Which surface does this binder cover? It is the edge of a small, strand-rich protein, greasy in the middle and ringed by charged side chains. The protein is the molybdopterin synthase sulfur carrier subunit, which carries sulfur for building the molybdenum cofactor. The binder is a nanobody, a single antibody domain with three variable loops, CDR1 to CDR3.

Target sequence: MNRIKILFFATLRERAGVKSLELDIPSDMTVEGLKEKLSTDYPNLKASMHAVILTVNREYSFEEAVIPPNAEIGLFPPVSGG

Starting binder sequence: QVQLVESGGGLVQAGGSLRLSCAASGLTYSPDAMGWFRQAPGKEREFVAAIIYGRIINYADSVKGRFTISRDNSKNTQYLQMNSLKPEDTAVYYCAADVFDPNDPDKGDYYWGQGTQVTVSS

This is the structural model for those sequences.
């Protein structure tokens, strides 16, 4: 299990109900896996999760990337027009 | 204390251009993200463009290729260049800044400007 911190930016804070969150994840969890977990644990984020901008340690990241230990995850509102 | 002030809005014909500015003052820390949102009457506020951590630039699909976000490194100011404007771009445009306290992320805050009206006539 790896400890991570998640920062919710902008309107995602309101949908999540918190500004930040710490949790333990499997060491092989991917960005895609984390998005699925957050969608399940925070249903108000679910509609946003397919289009959020996700950063790992302040770098843009992608679905297949494995999340490193002690990662800082940033979640930013979606880029899609609607 | 913290103020974001938008300028550059106005009335323009379809196909025209406008450049919006957002000047920030009173910030204790450099913002982790700065960007633009817009709201048309009767609609939800929607994302337009952002600069994240000073280098990751993202646009809404509806403006990609037409709008350009930039920042003047010598000023605490960001810009939105809007080209090939359409009536659908008519909205109040809001500058936003998201700031996390580096010592305590729960003390961060999200700031909005007052908005600037952009009206695109056909």
């Amino acid at each position: 299990m790896n400890r991570i911190k998640i920062l919710f930016f902008a309107t995602l804070r309101e949908r999540a109900g918190v500004k930040s969150l710490e949790l333990d994840i499997p060491s092989d969890m991917t960005v895609e896996g984390l998005k699925e977990k957050l969608s399940t644990d925070y249903p108000n984020l679910k509609a946003s999760m397919h289009a959020v901008i996700l950063t790992v340690n302040r770098e843009y990241s992608f679905e297949e990337a494995v999340i490193p230990p002690n990662a800082e995850i940033g979640l930013f509102p979606p880029v899609s027009g609607g | 204390q913290v103020q974001l002030v938008e300028s550059g809005g106005g009335l323009v014909q379809a196909g025209g251009s406008l450049r919006l500015s957002c000047a920030a003052s009173g910030l204790t820390y450099s913002p982790d993200a700065m960007g633009w949102f817009r709201q048309a009457p009767g609609k939800e506020r929607e994302f337009v463009a952002a600069i994240i951590y000073g280098r990751i630039i993202n646009y809404a699909d509806s403006v990609k290729g037409r709008f350009t976000i930039s920042r003047d490194n010598s000023k605490n100011t960001q810009y939105l260049q809007m080209n090939s404007l359409k009536p659908e771009d008519t909205a109040v445009y809001y500058c936003a800044a998201d700031v996390f306290d580096p010592n305590d992320p729960d003390k961060g805050d999200y700031y909005w400007g007052q908005g600037t009206q952009v009206t695109v006539s056909s």

Residues are counted straight along each chain, not by an antibody scheme. On the target, strand residues L7, F8, F9, I53, T55 and F76 form the greasy center. Around them lie R13 and E14 in a helix, and K19, R58, E59, Y60, P77, P78 and V79 in loops. On the starting binder, CDR1 and CDR2 face F76, I53 and the R58–Y60 loop, while CDR3 reaches toward F9, R13 and K19. Every structure here is modeled, and every verdict on binding is a prediction drawn from those models, not a laboratory measurement. At each step, a replacement is tried on the current lead; what would you expect?

What does A33W+Y53E do, with a large ring entering CDR1 and an acid replacing a ring in CDR2? Result: the pair is predicted to bind more weakly, so the current lead stays. Before, A33 touches the target's F76, and Y53 packs against T55, R58 and F76. Afterward, neither new side chain can be placed reliably. Losing the tyrosine ring beside F76 may contribute, but the pair cannot be split.

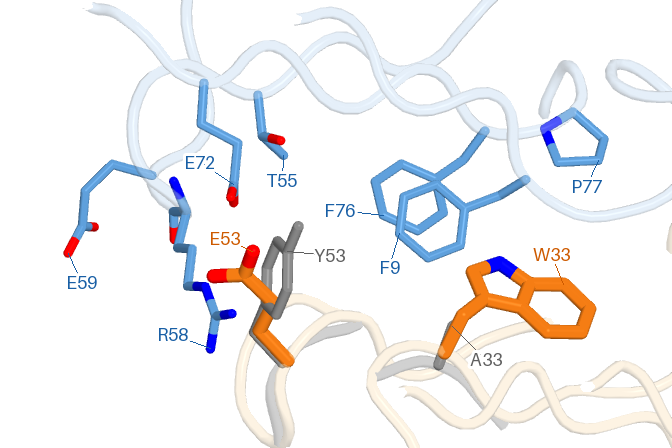
With the old side chain gray, the new one orange and the target blue, A33W+Y53E is laid onto the earlier pose near F76, T55 and R58. Dashes in these pictures mark polar contacts in a single prediction; only those that persist from model to model count as bonds in the text.

And Y59R+F100L, one replacement at the end of CDR2 and one in CDR3? Result: predicted binding is about the same, and the lead is unchanged. Position 59 makes only slight contact with V79 either way. F100 packs on L7, F9 and R13; L100 keeps L7 and F9 but gives up R13, while the binder's P105 gains S20. Leucine is still greasy, which may be why it is tolerated.

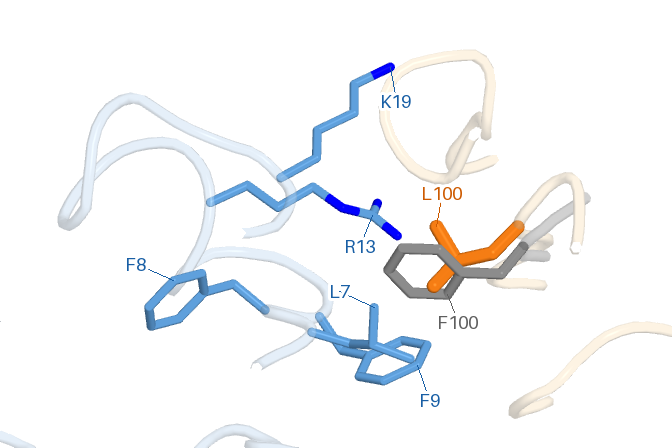
F100L in CDR3, beside the target's L7, F9 and R13.

What if F100 keeps its ring and gains a hydroxyl, as F100Y? Result: no real change is predicted, so the replacement is not carried forward. Y100 keeps L7, F9 and R13, adds packing on K19, and hydrogen-bonds to the R13 side chain and to the backbone of F8 and K19. The contact list grows but the prediction does not move, and the contacts do not say why.

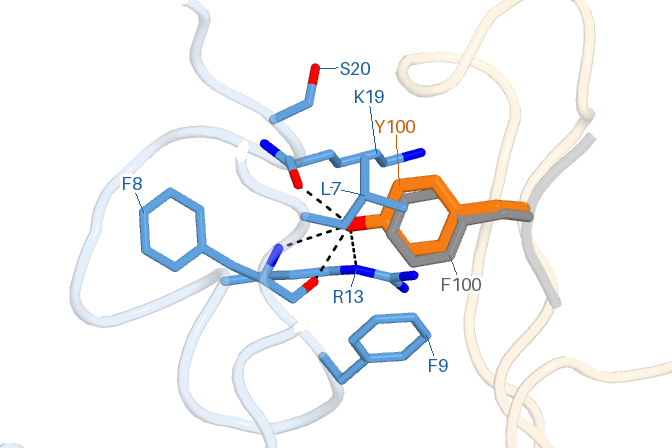
F100Y in CDR3, facing the target's L7, F8, F9, R13 and K19.

Can an acid stand in for an aromatic ring late in CDR3, as in Y110E? Result: the variant is predicted to bind about as well as the current lead, which remains in place. Both side chains pack on the target's A10. With so small a neighbor, this position seems to ask little of the ring.

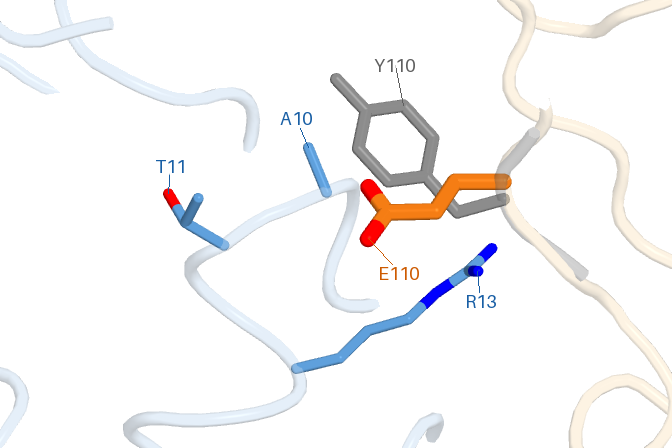
Y110E in CDR3, near the target's A10, T11 and R13.

Next, D32N+R55Q: what follows when CDR1 loses a negative charge and CDR2 a positive one? Result: there is no meaningful predicted change, and the lead stands. D32 had packed on F9, while R55 had hydrogen-bonded to the backbone of R58 and formed a salt bridge with E59. Neither replacement is placed with confidence. Full charge at both positions may not be essential, though opposing effects could also cancel.

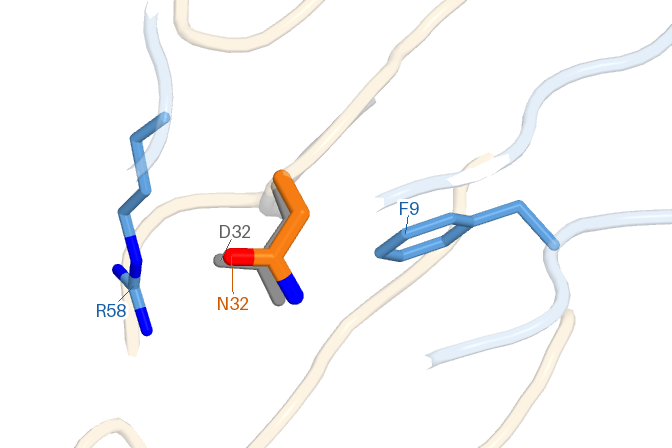
D32N in CDR1, near the target's F9 and R58.

How does N58Y+F100Y fare, with a tyrosine placed in each of CDR2 and CDR3? Result: this pair is predicted to bind more tightly and becomes the current lead, carrying both replacements. N58 had packed on I53 and V79; Y58 packs on I53 and Y60. Y100 keeps L7 and F9 but not R13, and P105 lets go of L7. Since F100Y alone made no real difference, the gain points to N58Y, by itself or in combination.

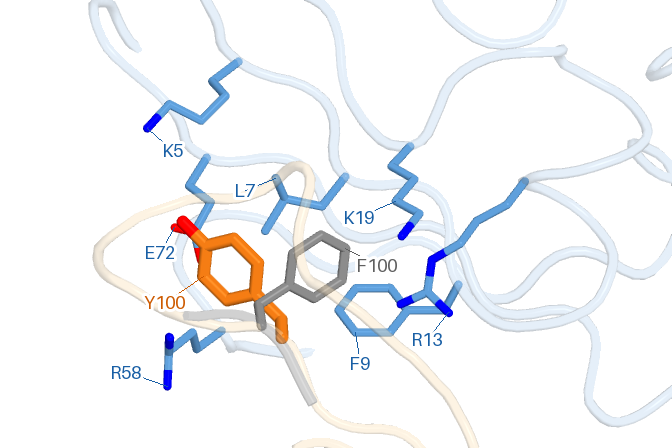
F100Y as it appears in the double replacement, near the target's L7, F9, R13 and K19.

What happens with Y53L+Y58M, where two CDR2 tyrosines give way to flexible greasy chains? Result: predicted binding is far weaker, and the lead is kept. Y53 had packed on T55, R58 and F76, and Y58 on I53 and Y60; the model settles neither newcomer. Both lose a ring and a hydroxyl, a likely handicap, but their shares are not separable here.

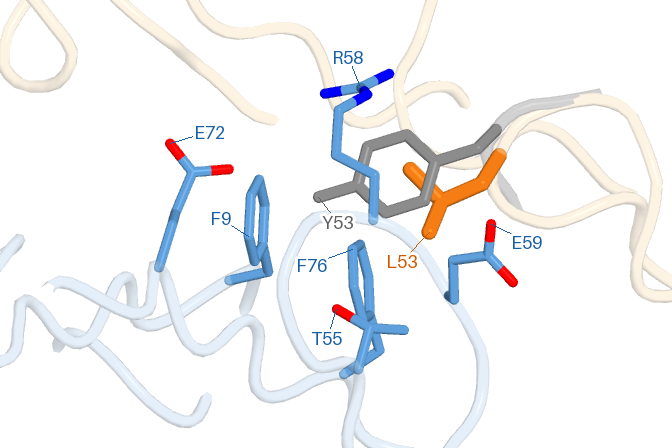
Y53L in CDR2, near the target's T55, R58 and F76.

Do small changes matter at G108A+D109E, where each CDR3 side chain grows by one carbon unit? Result: they are predicted to bind more tightly, and both join the current lead. A108 keeps the backbone hydrogen bond to K19, and E109, like D109, makes only slight contact. P105 gains K5, while D106 loses a backbone hydrogen bond to K19. These modest, mixed shifts do not explain the gain, nor do they say which replacement matters.

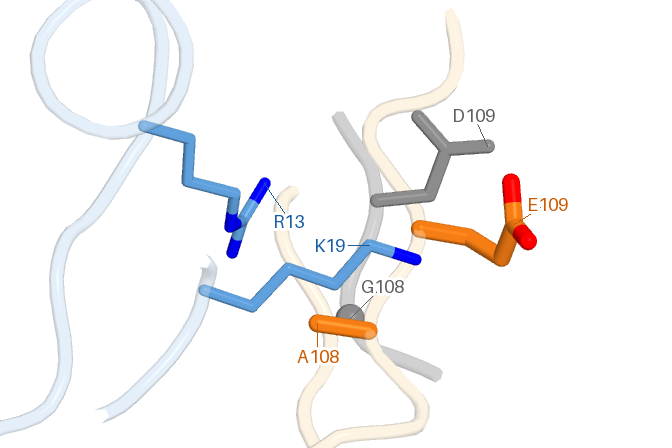
G108A+D109E in CDR3, close to the target's R13 and K19.

What does Y53L do on its own? Result: it is predicted to bind far more weakly, so Y53 stays. The tyrosine packs on T55, R58 and F76, and the leucine has no reliable placement. Leucine is greasy too, so greasiness alone appears insufficient; the missing ring, the missing hydroxyl or both may be to blame.

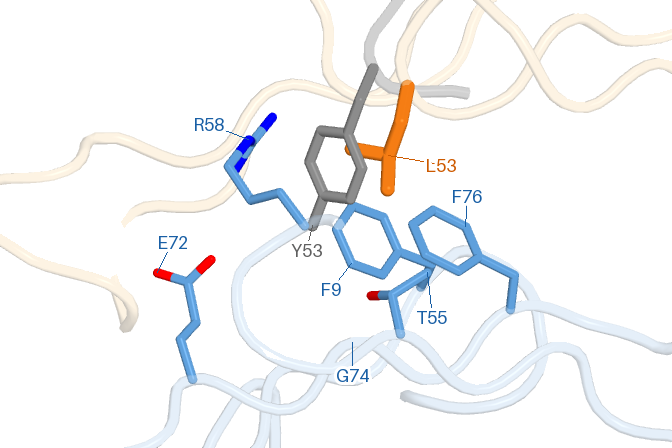
Y53L alone in CDR2, near the target's T55, R58 and F76.

Does trimming a neighbor alter the picture, in Y53L+I56V? Result: the pair is again predicted to bind far more weakly, and the lead does not change. I56 had packed on E59, and neither new side chain is confidently positioned. Y53L alone already gives a loss of this class, so the step says little about I56V.

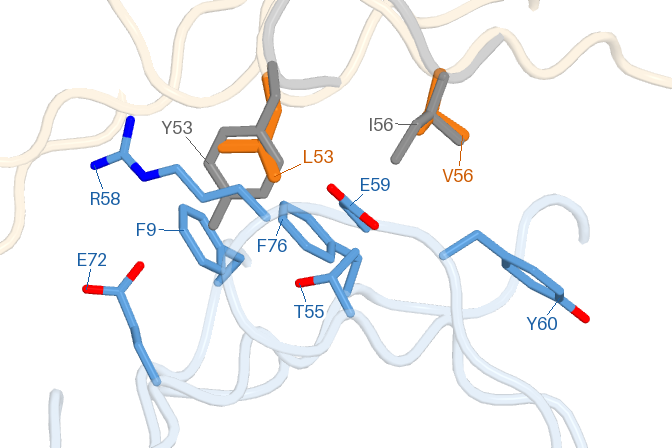
Y53L+I56V laid onto the earlier pose, near the target's T55, R58, E59 and F76.

What if the charge at position 55 in CDR2 is reversed, with R55D? Result: it is predicted to bind more weakly, and R55 remains. In this lead, R55 hydrogen-bonds to the backbone of R58; D55 holds no steady contact. The target's E59 is nearby, so two negative charges may repel each other. That fits the neutral R55Q being tolerated alongside D32N.

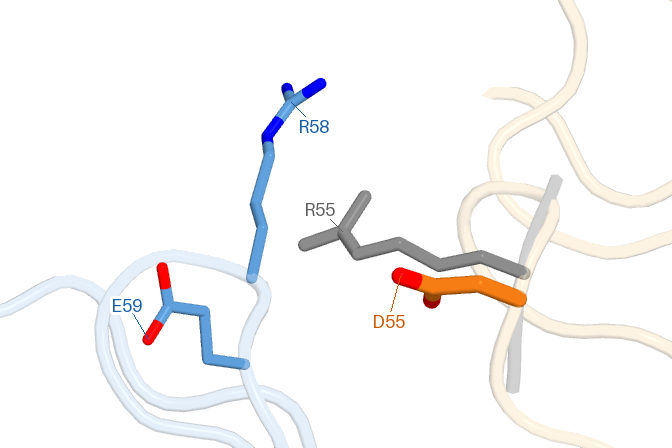
R55D in CDR2, beside the target's R58 and E59.

Consider I52W+Y58I, which moves a ring from one CDR2 position to another. What then? Result: predicted binding falls far below the current lead, which stays. W52 adds I53 to the F76 contact of I52, but I58 keeps only V79 where Y58 packed on I53 and V79. Y100 also loses F8. Isoleucine lacks the tyrosine's ring and hydroxyl, a possible cause, though W52 may share the blame.

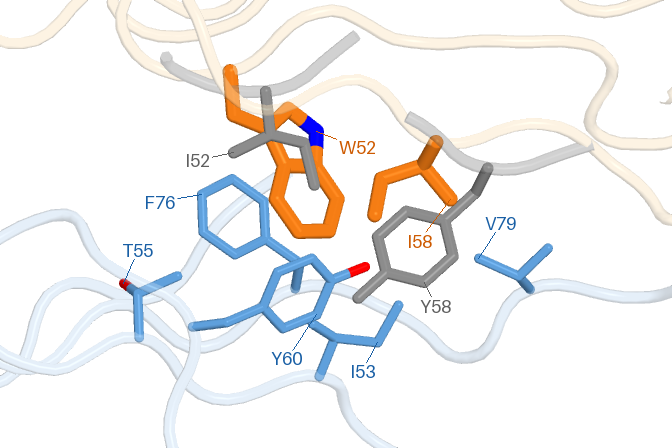
I52W+Y58I in CDR2, around the target's I53, F76 and V79.

And D32F+I52M, one replacement in CDR1 and one in CDR2? Result: the variant is predicted to bind far more weakly and is not kept. F32 still packs on F9 but loses the salt bridge D32 makes with R58. M52 touches both I53 and F76, where I52 touched F76 alone. Y53 and R55 even gain polar contacts, while Y100 loses F8. The contacts leave the size of the drop unexplained.

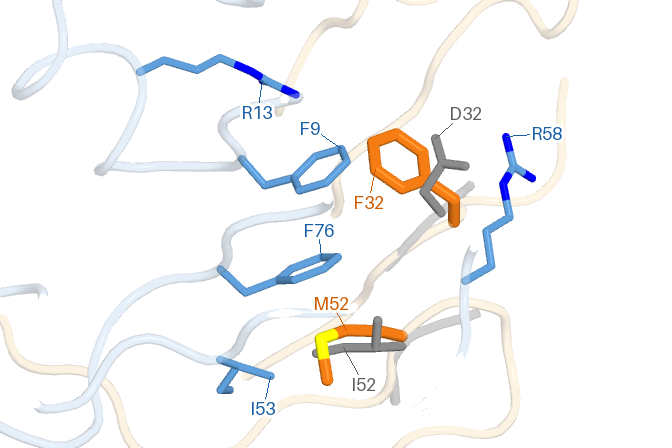
D32F+I52M, near the target's F9, R58, I53 and F76.

What follows from Y53I+D98V, which puts branched greasy residues in CDR2 and CDR3? Result: far weaker binding is predicted, and the lead holds. Y53 loses its settled packing on T55, R58 and F76. D98 had packed on F9, bonded to the backbone of A10 and paired with R13; V98 is not reliably placed. Valine cannot offer a negative charge to R13, but Y53I may account for much of the loss.

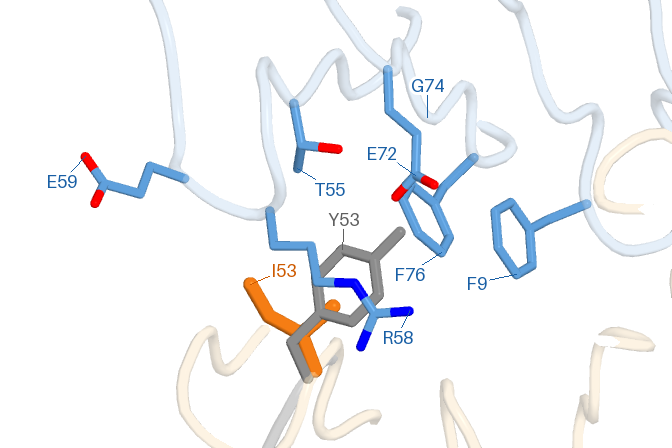
Y53I laid onto the earlier pose, near the target's T55, R58 and F76.

Would longer or more polar side chains serve CDR2, as in Y53R+Y58H? Result: this pair is predicted to bind far more weakly, leaving the lead as it was. The contacts of Y53 with T55, R58 and F76, and of Y58 with I53 and V79, give way to uncertain placements. An arginine near the target's R58 may meet repulsion, yet the two effects remain tangled.

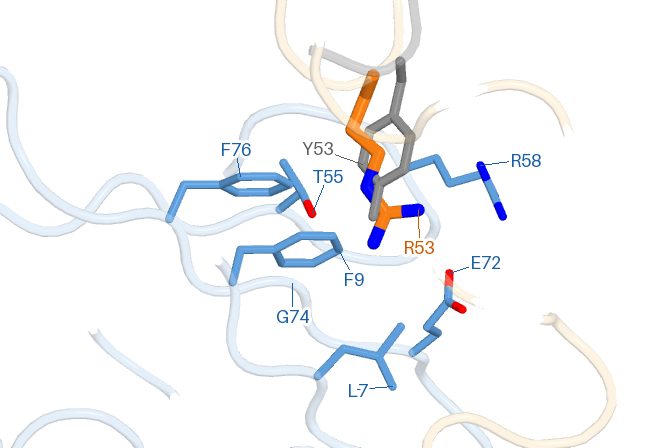
Y53R in CDR2, near the target's T55, R58 and F76.

What of A33N+D98E, a polar side chain in CDR1 and a longer acid in CDR3? Result: predicted binding is far weaker, and neither replacement is adopted. A33 had touched F76, and D98 had engaged F9, A10 and R13; both new residues are poorly resolved. Glutamate keeps the charge, so if position 98 contributes, length may matter. Asparagine beside greasy F76 is another candidate.

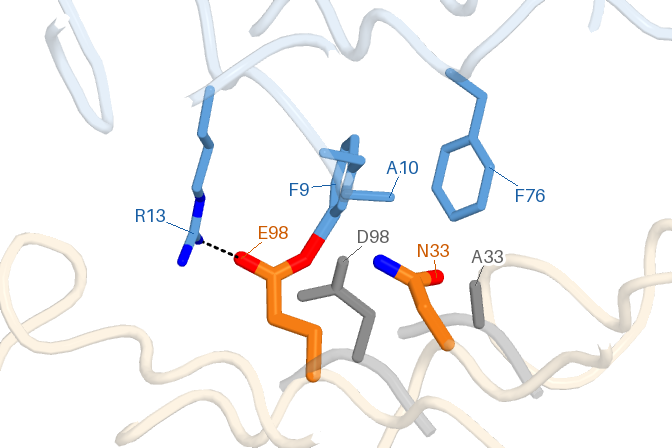
A33N+D98E, near the target's F76, F9, A10 and R13.

And if A33 in CDR1 becomes a ring by itself, as A33F? Result: it is predicted to bind more tightly and enters the current lead. A33 reached only F76; F33 packs on A10, F76 and P77. The framework's F37 also gains A10, T11 and P77, while F47 loses V79 and P105 loses K5. A larger greasy surface against greasy neighbors is a plausible reason.

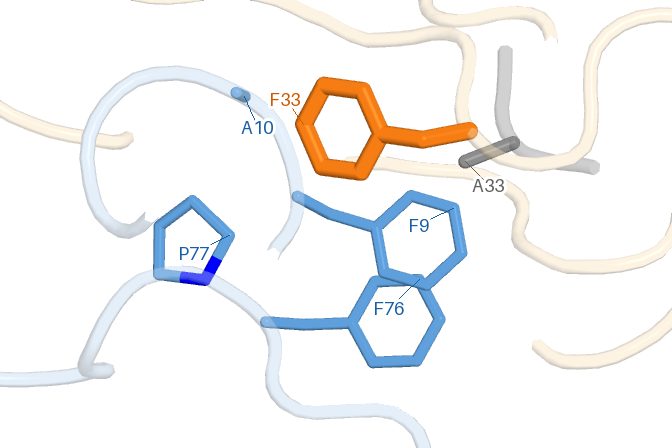
A33F in CDR1, near the target's A10, F76 and P77.

What does removing one hydroxyl do, in Y58F in CDR2? Result: the variant is predicted to bind far more weakly, so Y58 stays. Y58 packs on I53, F76 and V79 and hydrogen-bonds to the backbone of P77. F58 keeps I53, picks up Y60 and loses the rest, and Y53 drops its hydrogen bond to T55. The ring is still there, so the lost hydroxyl is the likely culprit.

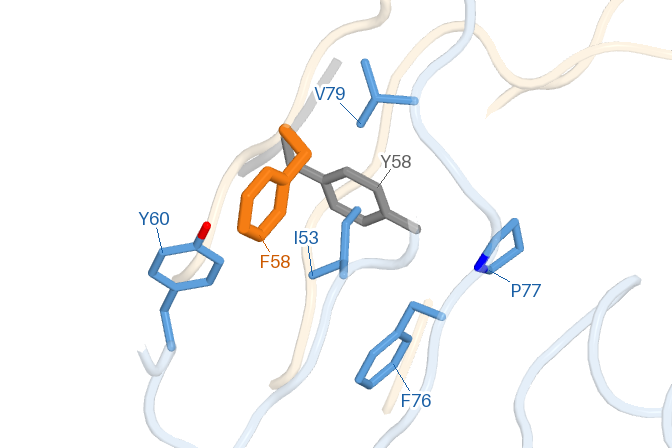
Y58F in CDR2, near the target's I53, F76, P77 and V79.

Finally, does moving a branch matter when size does not change, as in I52L in CDR2? Result: it is predicted to bind more tightly and becomes part of the lead. Both side chains pack on F76, and I56 gains E59. The difference in shape may help, but the contacts offer little explanation.

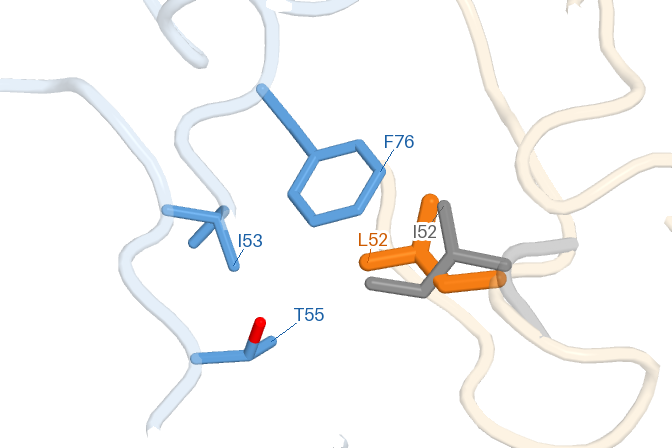
I52L in CDR2, near the target's I53, T55 and F76.

The last lead is the best design overall, predicted to bind far more tightly than the start. It carries N58Y, F100Y, G108A, D109E, A33F and I52L.

Final binder sequence: QVQLVESGGGLVQAGGSLRLSCAASGLTYSPDFMGWFRQAPGKEREFVAAILYGRIIYYADSVKGRFTISRDNSKNTQYLQMNSLKPEDTAVYYCAADVYDPNDPDKAEYYWGQGTQVTVSS

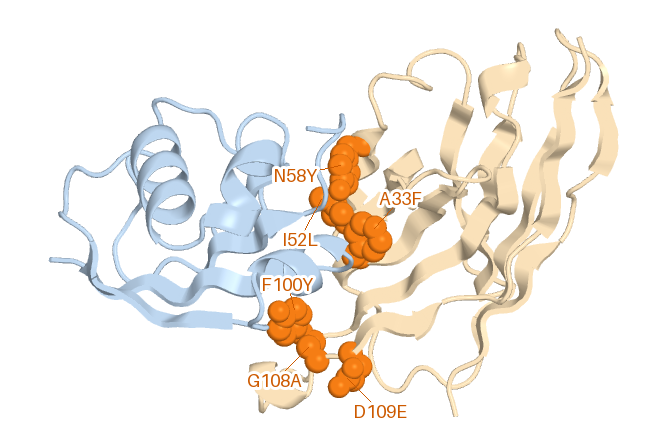
The whole final complex, with the target pale blue, the binder pale orange and the side chains changed from the start shown as orange spheres.

So what does this target want from a binder? The predictions favor a greasy CDR1 and CDR2 surface against F76, with polar groups at its rim. Position 33 suits phenylalanine, while tryptophan and asparagine were seen only in weaker pairs. Position 52 favors leucine; tryptophan and methionine also appeared only in poor pairs.

Tyrosine is the safest choice at 53 and 58. Y53L and Y58F each fail clearly in the predictions when alone, and every other departure from these tyrosines came in a weaker pair. At 55, arginine can reach the R58 backbone and E59; an acid is best avoided, while glutamine passed in company.

In CDR3, D98 engages F9, A10 and R13 and is worth keeping, though its replacements were never tested alone. Position 100 accepts phenylalanine or tyrosine, and leucine passed in a pair. Position 110 tolerates glutamate in place of tyrosine. A108 and E109 are favored together, for reasons the contacts leave open. Above all, a longer contact list does not guarantee a better prediction.